Nanobody design against Lysinibacillus YjcQ

Target, the YjcQ protein or a domain of it: MNKETIEKRKDLRMHLLIHLYEHYFKNKDKARYLRMKTEDIIADSETELAYKYLVDKGFVKNQSTSSITTLIITVDGIDFLESHILN

Starting binder, a 119-residue nanobody (VHH): QVQLAETGGGLVQPGGARTLSCAASESISDLLAMGWYRQAPGKPRELVAEILITGFQMYGDSLKGRFTISRDNAANTVNLQMNNLAPEDTALYYCNAFKGRGFRLPYYWGQGTQVTVSS

The site is mostly helical. The binder's CDR1 and CDR3 gather around the target's D11 and H15, with CDR3 also reaching M14, I18 and I85. CDR2 extends from H15 and H19 across the target's strand residue M36 to D40, D44 and T47. Nanobody residues are numbered sequentially, not by an antibody scheme. All structures and binding outcomes here are computed, not measured.

In the first variant, F103→G in CDR3 strengthens predicted binding. The phenylalanine packs against the target's I85, whereas the glycine hydrogen-bonds through its backbone to the target's D11. Glycine's flexibility may let the loop settle against the aspartate. This variant becomes the current lead.

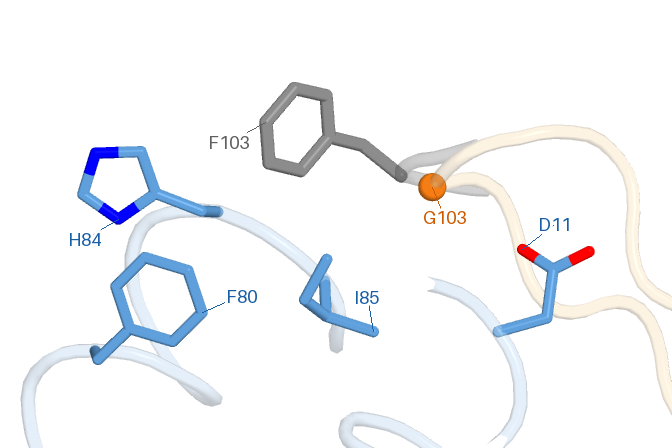
F103→G near the target's D11, H84 and I85, with the old side chain gray, the new one orange and target residues blue. Only one of the repeated predictions is pictured each time, with dashes for its possible hydrogen bonds; some don't hold up in repeat predictions, and the text doesn't count them.

Per the model, F56→L in CDR2 enhances recognition of the target. Both side chains contact the target's M36 and D40, but leucine trades I41 and T47 for Y51. A hydrogen bond from binder T54 to target D44 and a salt bridge from binder K64 to target D40 disappear, so the better hydrophobic fit apparently outweighs them. The change is kept.

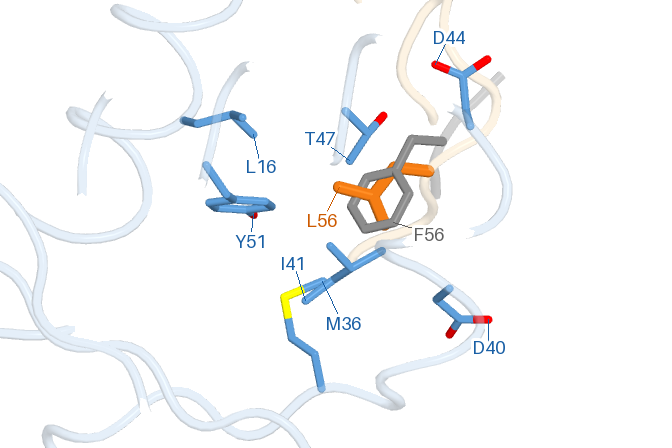
F56→L among the target's M36, D40, I41, T47 and Y51.

R101→S in CDR3 leaves predicted binding about as good as before. Either residue hydrogen-bonds to the target's D11 through its backbone, which may explain why the positive charge is dispensable. The current lead retains arginine.

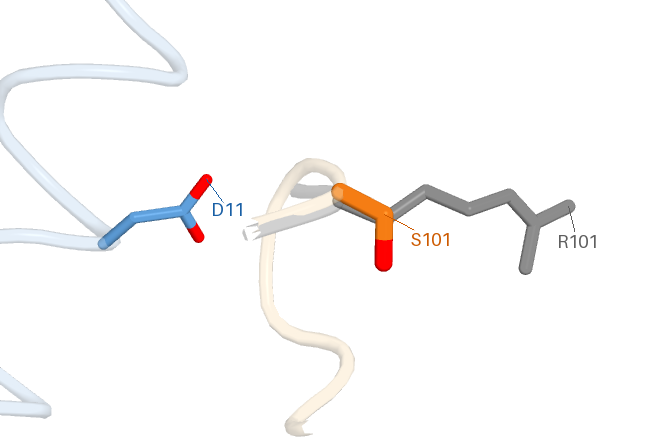
R101→S beside the target's D11.

Swap in L56→V and the design is predicted to bind far more weakly, with no reliable placement on the target. Valine is shorter and branches closer to the backbone, so it probably cannot fill the space leucine occupies against the target's M36, D40 and Y51.

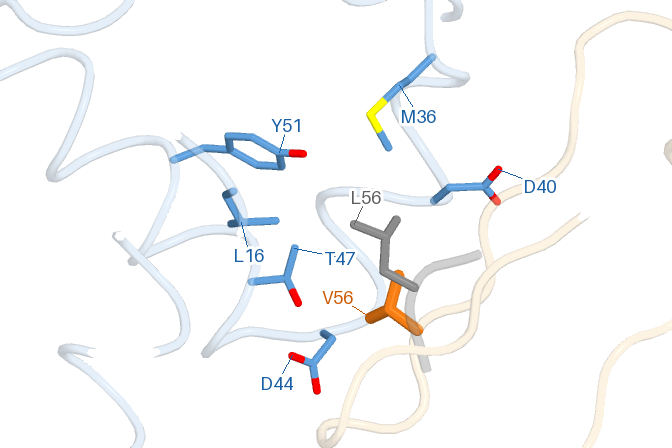
L56→V with the target's M36, D40 and Y51.

With E50→V in CDR2 and L105→H in CDR3, predicted affinity falls sharply and the binding orientation becomes uncertain. In the current lead, E50 hydrogen-bonds to the target's H15, which a valine side chain cannot do. L105 rests on the target's M14 and I18, a greasy surface less suited to histidine. Either loss could be responsible.

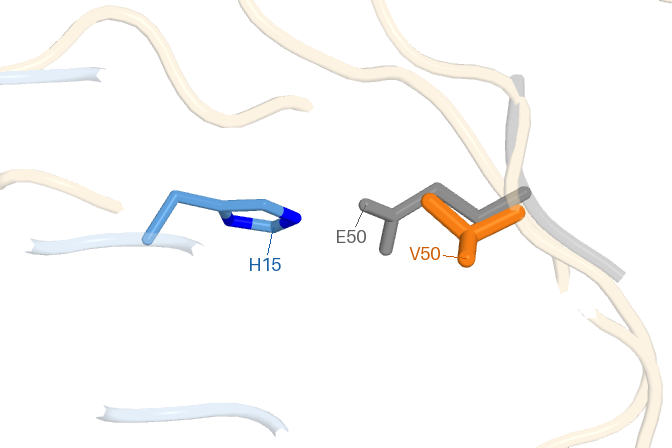
E50→V beside the target's H15.

L52→P in CDR2 together with Y107→E in CDR3 greatly weakens predicted binding, and no convincing complex forms. L52 only grazes the target's L12, H15 and L16, but proline could distort the binder's backbone. Glutamate removes a tyrosine that packs and hydrogen-bonds with the target's H15. The two effects cannot be separated.

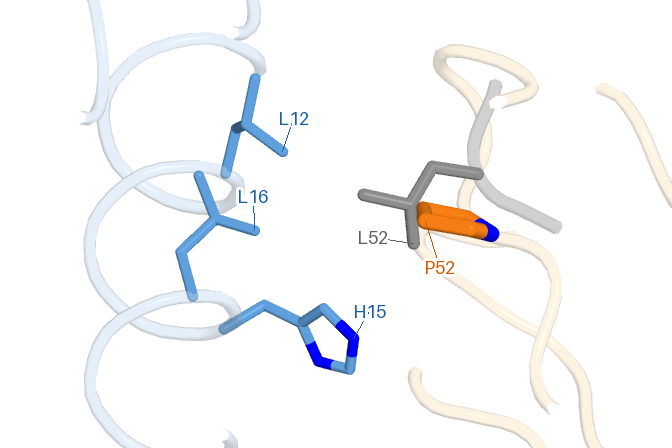
L52→P near the target's L12, H15 and L16.

Per the model, L56→W severely impairs recognition, leaving no dependable binding mode. Tryptophan is probably too bulky for the space by the target's M36, D40 and Y51. Alongside valine, it suggests that hydrophobicity helps here only at the right size.

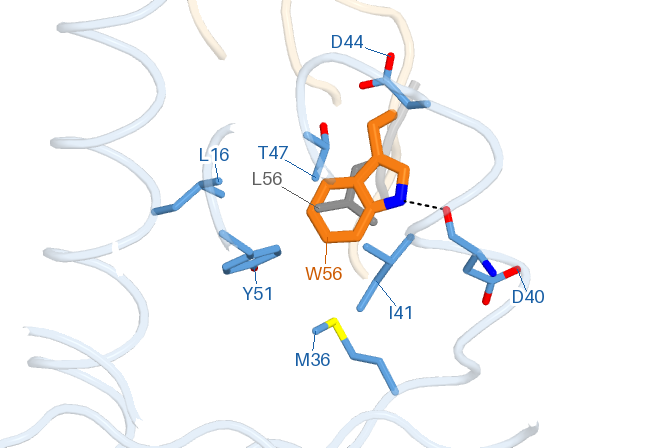
L56→W among the target's M36, D40, T47 and Y51.

F98→V in CDR3 makes the design a stronger predicted binder. Valine only brushes the target's H15, which the ring packs against, but other binder residues close in: L52 on H15, and L105 on D11 and H15. Binder Y107 loses its hydrogen bond to H15. Removing bulk seems to let the neighbors seat better, and this variant becomes the current lead.

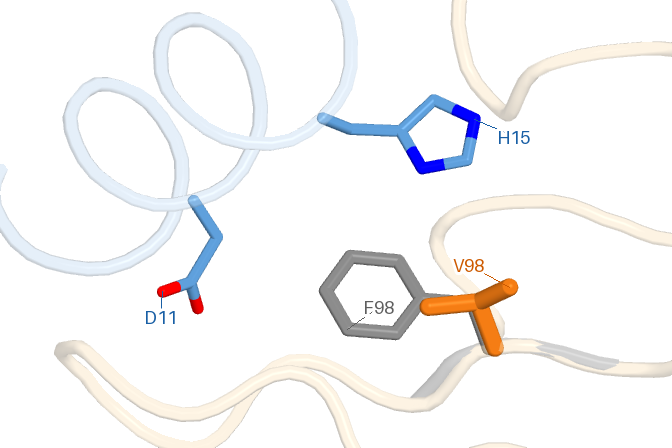
F98→V next to the target's D11 and H15.

Swap the original residue back in with L56→F and predicted binding ends up weaker. The ring adds contacts with the target's I41, D44 and T47, and binder T54 regains its hydrogen bond to D44. However, T54 stops packing on D44, and binder L52 loses its packing on the target's H15. The larger ring may nudge CDR2 out of place, so leucine stays.

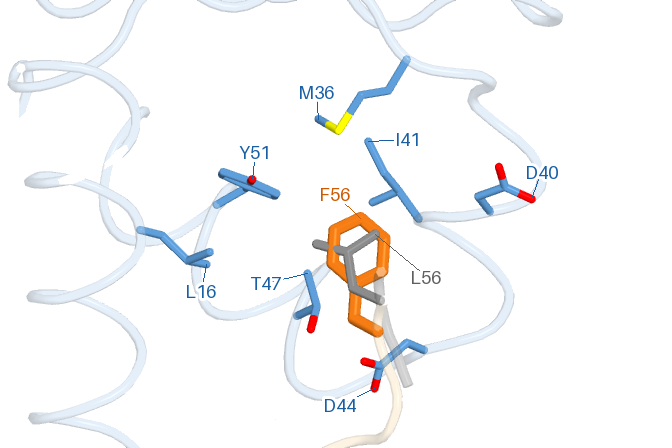
L56→F among the target's M36, D40, I41, D44 and T47.

With L52→V and M58→F, both in CDR2, predicted affinity rises. Methionine packs only on the target's H19, while phenylalanine also covers the hydrophobic L16 and M36. V52 touches the target's H15 more lightly than leucine does, while binder A33 gains packing on H15 and binder L56 on Y51. The ring's broader reach is a plausible explanation, but neither change is tested alone. Both enter the current lead.

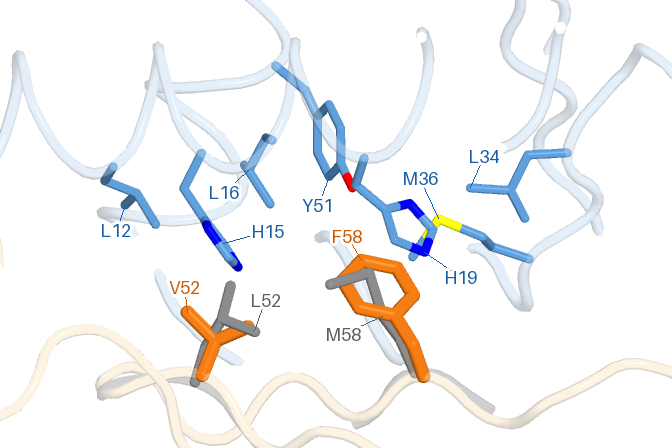
L52→V and M58→F with the target's L12, H15, L16, H19 and M36.

T54→A in CDR2 weakens predicted binding by a large margin. In the current lead, threonine packs on the target's L12 and D44 and hydrogen-bonds to T47. Alanine keeps only the D44 contact. This spot appears to need a small side chain that offers both a hydroxyl and a packing surface.

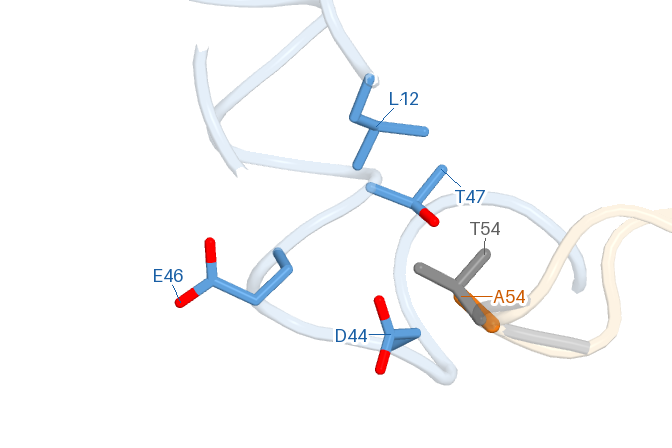
T54→A near the target's L12, D44 and T47.

Per the model, L32→W in CDR1 combined with R101→E in CDR3 badly impairs recognition, and the binder finds no clear position. Tryptophan may crowd the target's D11, L12 and H15, where leucine packs. Glutamate brings a negative charge near the acidic D11, which the backbone of R101 binds. This variant alone cannot apportion the damage.

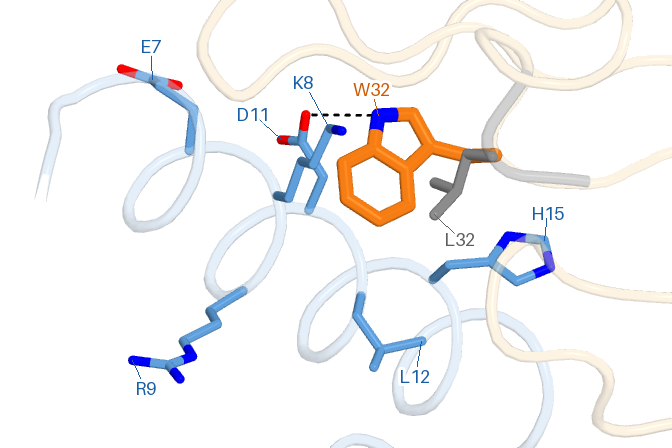
L32→W with the target's D11, L12 and H15.

L56→R leaves the design a far weaker predicted binder. The nanobody docks differently, with arginine hydrogen-bonding to the backbone of the target's H84, away from leucine's partners M36, D40 and Y51. Despite the acidic D40, the original spot seems unsuited to a long, charged side chain.

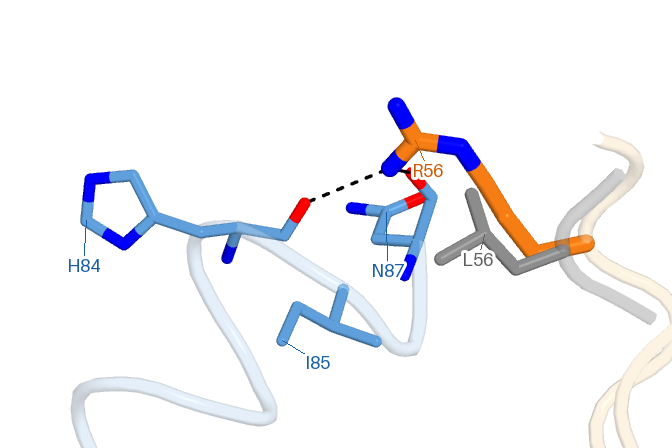
L56→R near the target's H84, I85 and N87, with the old binder laid onto the new pose.

Swap in L32→W by itself and predicted binding is far weaker, again without a trustworthy complex. The large ring probably does not fit against the target's D11, L12 and H15. Tryptophan is thus enough to account for the earlier paired result, and the effect of R101→E remains unknown.

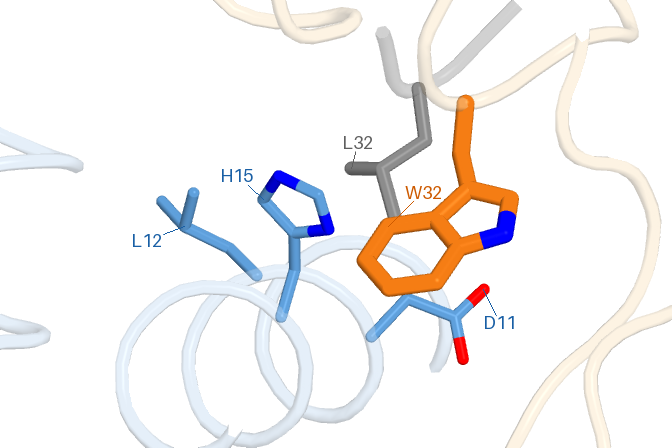
L32→W beside the target's D11, L12 and H15.

With F58→P, predicted affinity drops steeply. Proline gives up the packing on the target's L16 and M36 and hardly reaches H19. Binder L47 and E50 pick up contacts with H19, including a hydrogen bond from E50, but these do not compensate. Proline may also strain the backbone.

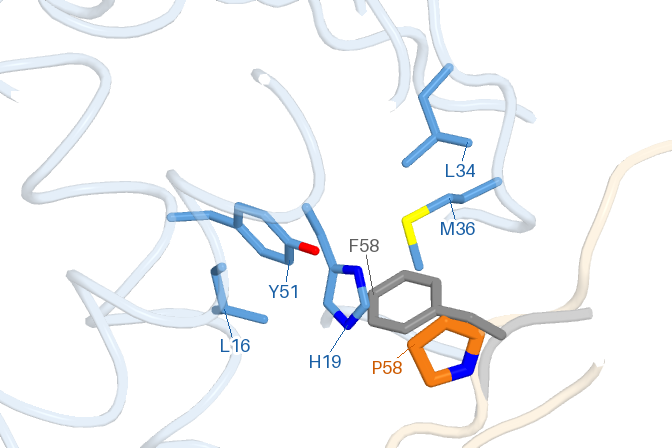
F58→P with the target's L16, H19 and M36.

G100→N in CDR3 weakens predicted binding. Glycine and asparagine both make only glancing contact with the target's D11, so the contacts do not explain the loss.

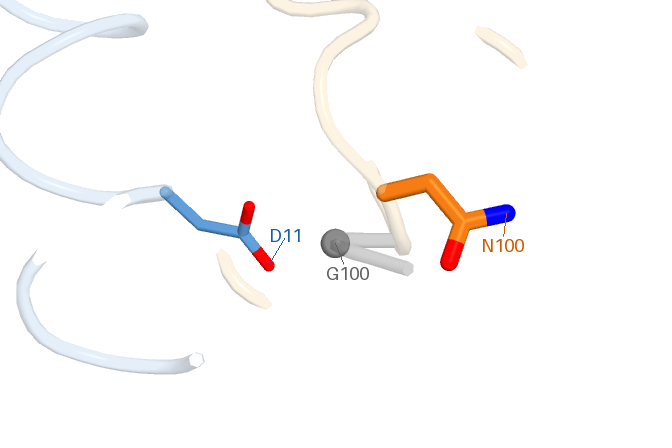
G100→N near the target's D11.

Per the model, G100→I leaves recognition essentially intact. Isoleucine packs on the target's E7 and K8, and binder I53 also reaches K8. Position 100 therefore has room for a side chain, though packing against these charged residues appears to earn little. The current lead keeps glycine.

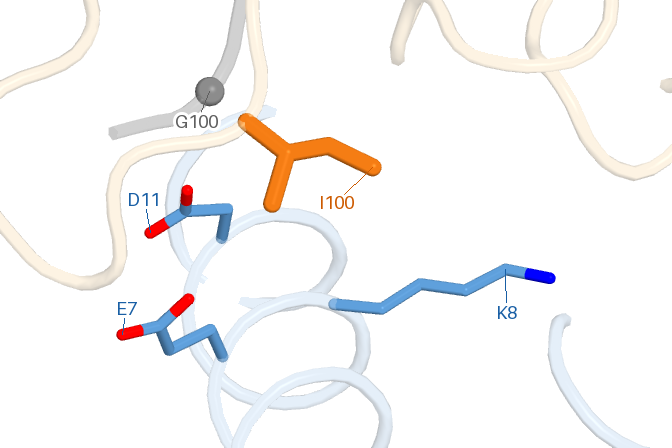
G100→I with the target's E7, K8 and D11.

L32→I leaves the design about equally good in predicted binding. Isoleucine still packs on the target's D11 and H15 but loses L12. Unlike tryptophan, it matches leucine in size, which probably explains the tolerance. The change is not carried forward.

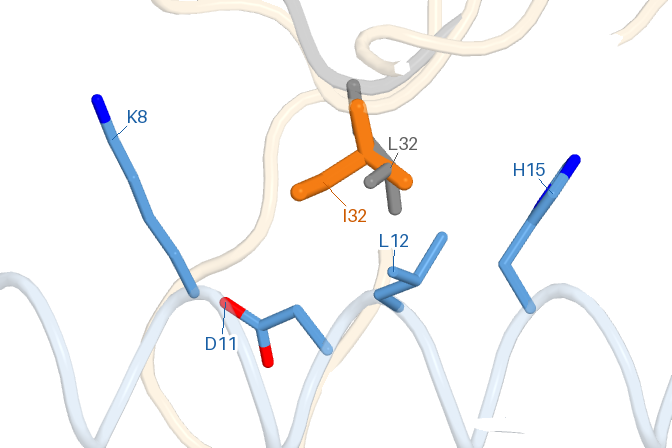
L32→I beside the target's D11, L12 and H15.

Swap in F58→M and Y107→F and the design ends up a weaker predicted binder. Methionine holds the target's H19 but loses L16 and M36. At 107, tyrosine's light touch on the target's H15 and I18 gives way to no stable contact. The result fits a preference for a ring at 58, although the missing tyrosine hydroxyl could contribute.

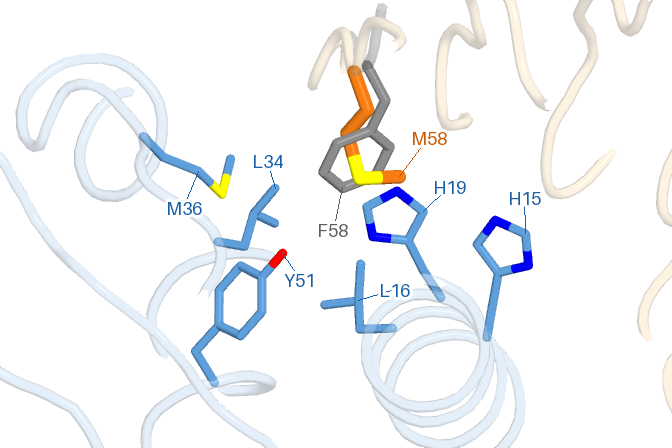
F58→M with the target's L16, H19 and M36.

The best design overall carries L52→V, F56→L, M58→F, F98→V and F103→G. It is predicted to bind far better than the starting nanobody, and its interface is modelled with confidence.

Final binder: QVQLAETGGGLVQPGGARTLSCAASESISDLLAMGWYRQAPGKPRELVAEIVITGLQFYGDSLKGRFTISRDNAANTVNLQMNNLAPEDTALYYCNAVKGRGGRLPYYWGQGTQVTVSS

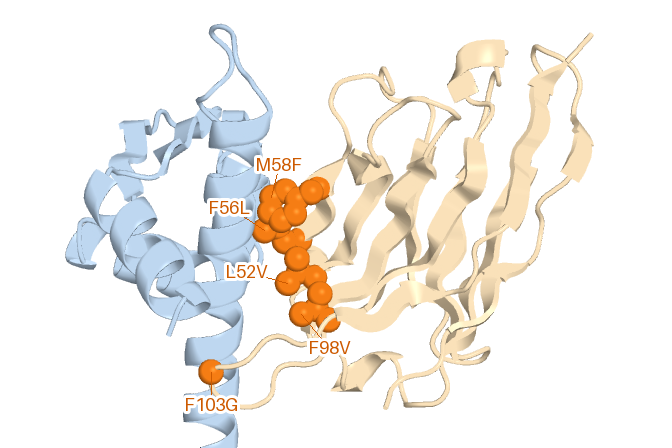
The whole final complex, with the target pale blue, the binder pale orange and the side chains that differ from the start as orange spheres.

Around the target's D11 and H15, the predictions favor a close fit without excess bulk. The backbone of binder residues 101 to 103 hydrogen-bonds to D11, and G103 also bonds to the target's H84. Glycine at 103 and valine at 98 each outperform phenylalanine, while 101 accepts arginine or serine. Leucine or isoleucine suits 32. The favored design also keeps A33, L105 and the hydrogen-bonding E50 against the target's H15, and binder D61 forms a salt bridge with target K26, though none of these is tested singly.

In CDR2, the predictions favor threonine at 54 to bond with the target's T47, leucine at 56 against M36, D40 and Y51, and phenylalanine at 58 across L16, H19 and M36, accompanied by valine at 52. They disfavor tryptophan at 32, alanine at 54, proline at 58, asparagine at 100, and every alternative tried to leucine at 56, whether smaller, larger or charged. The pairs E50→V with L105→H and L52→P with Y107→E are also best avoided. On this target, the fit of each side chain appears to matter more than how much surface it touches.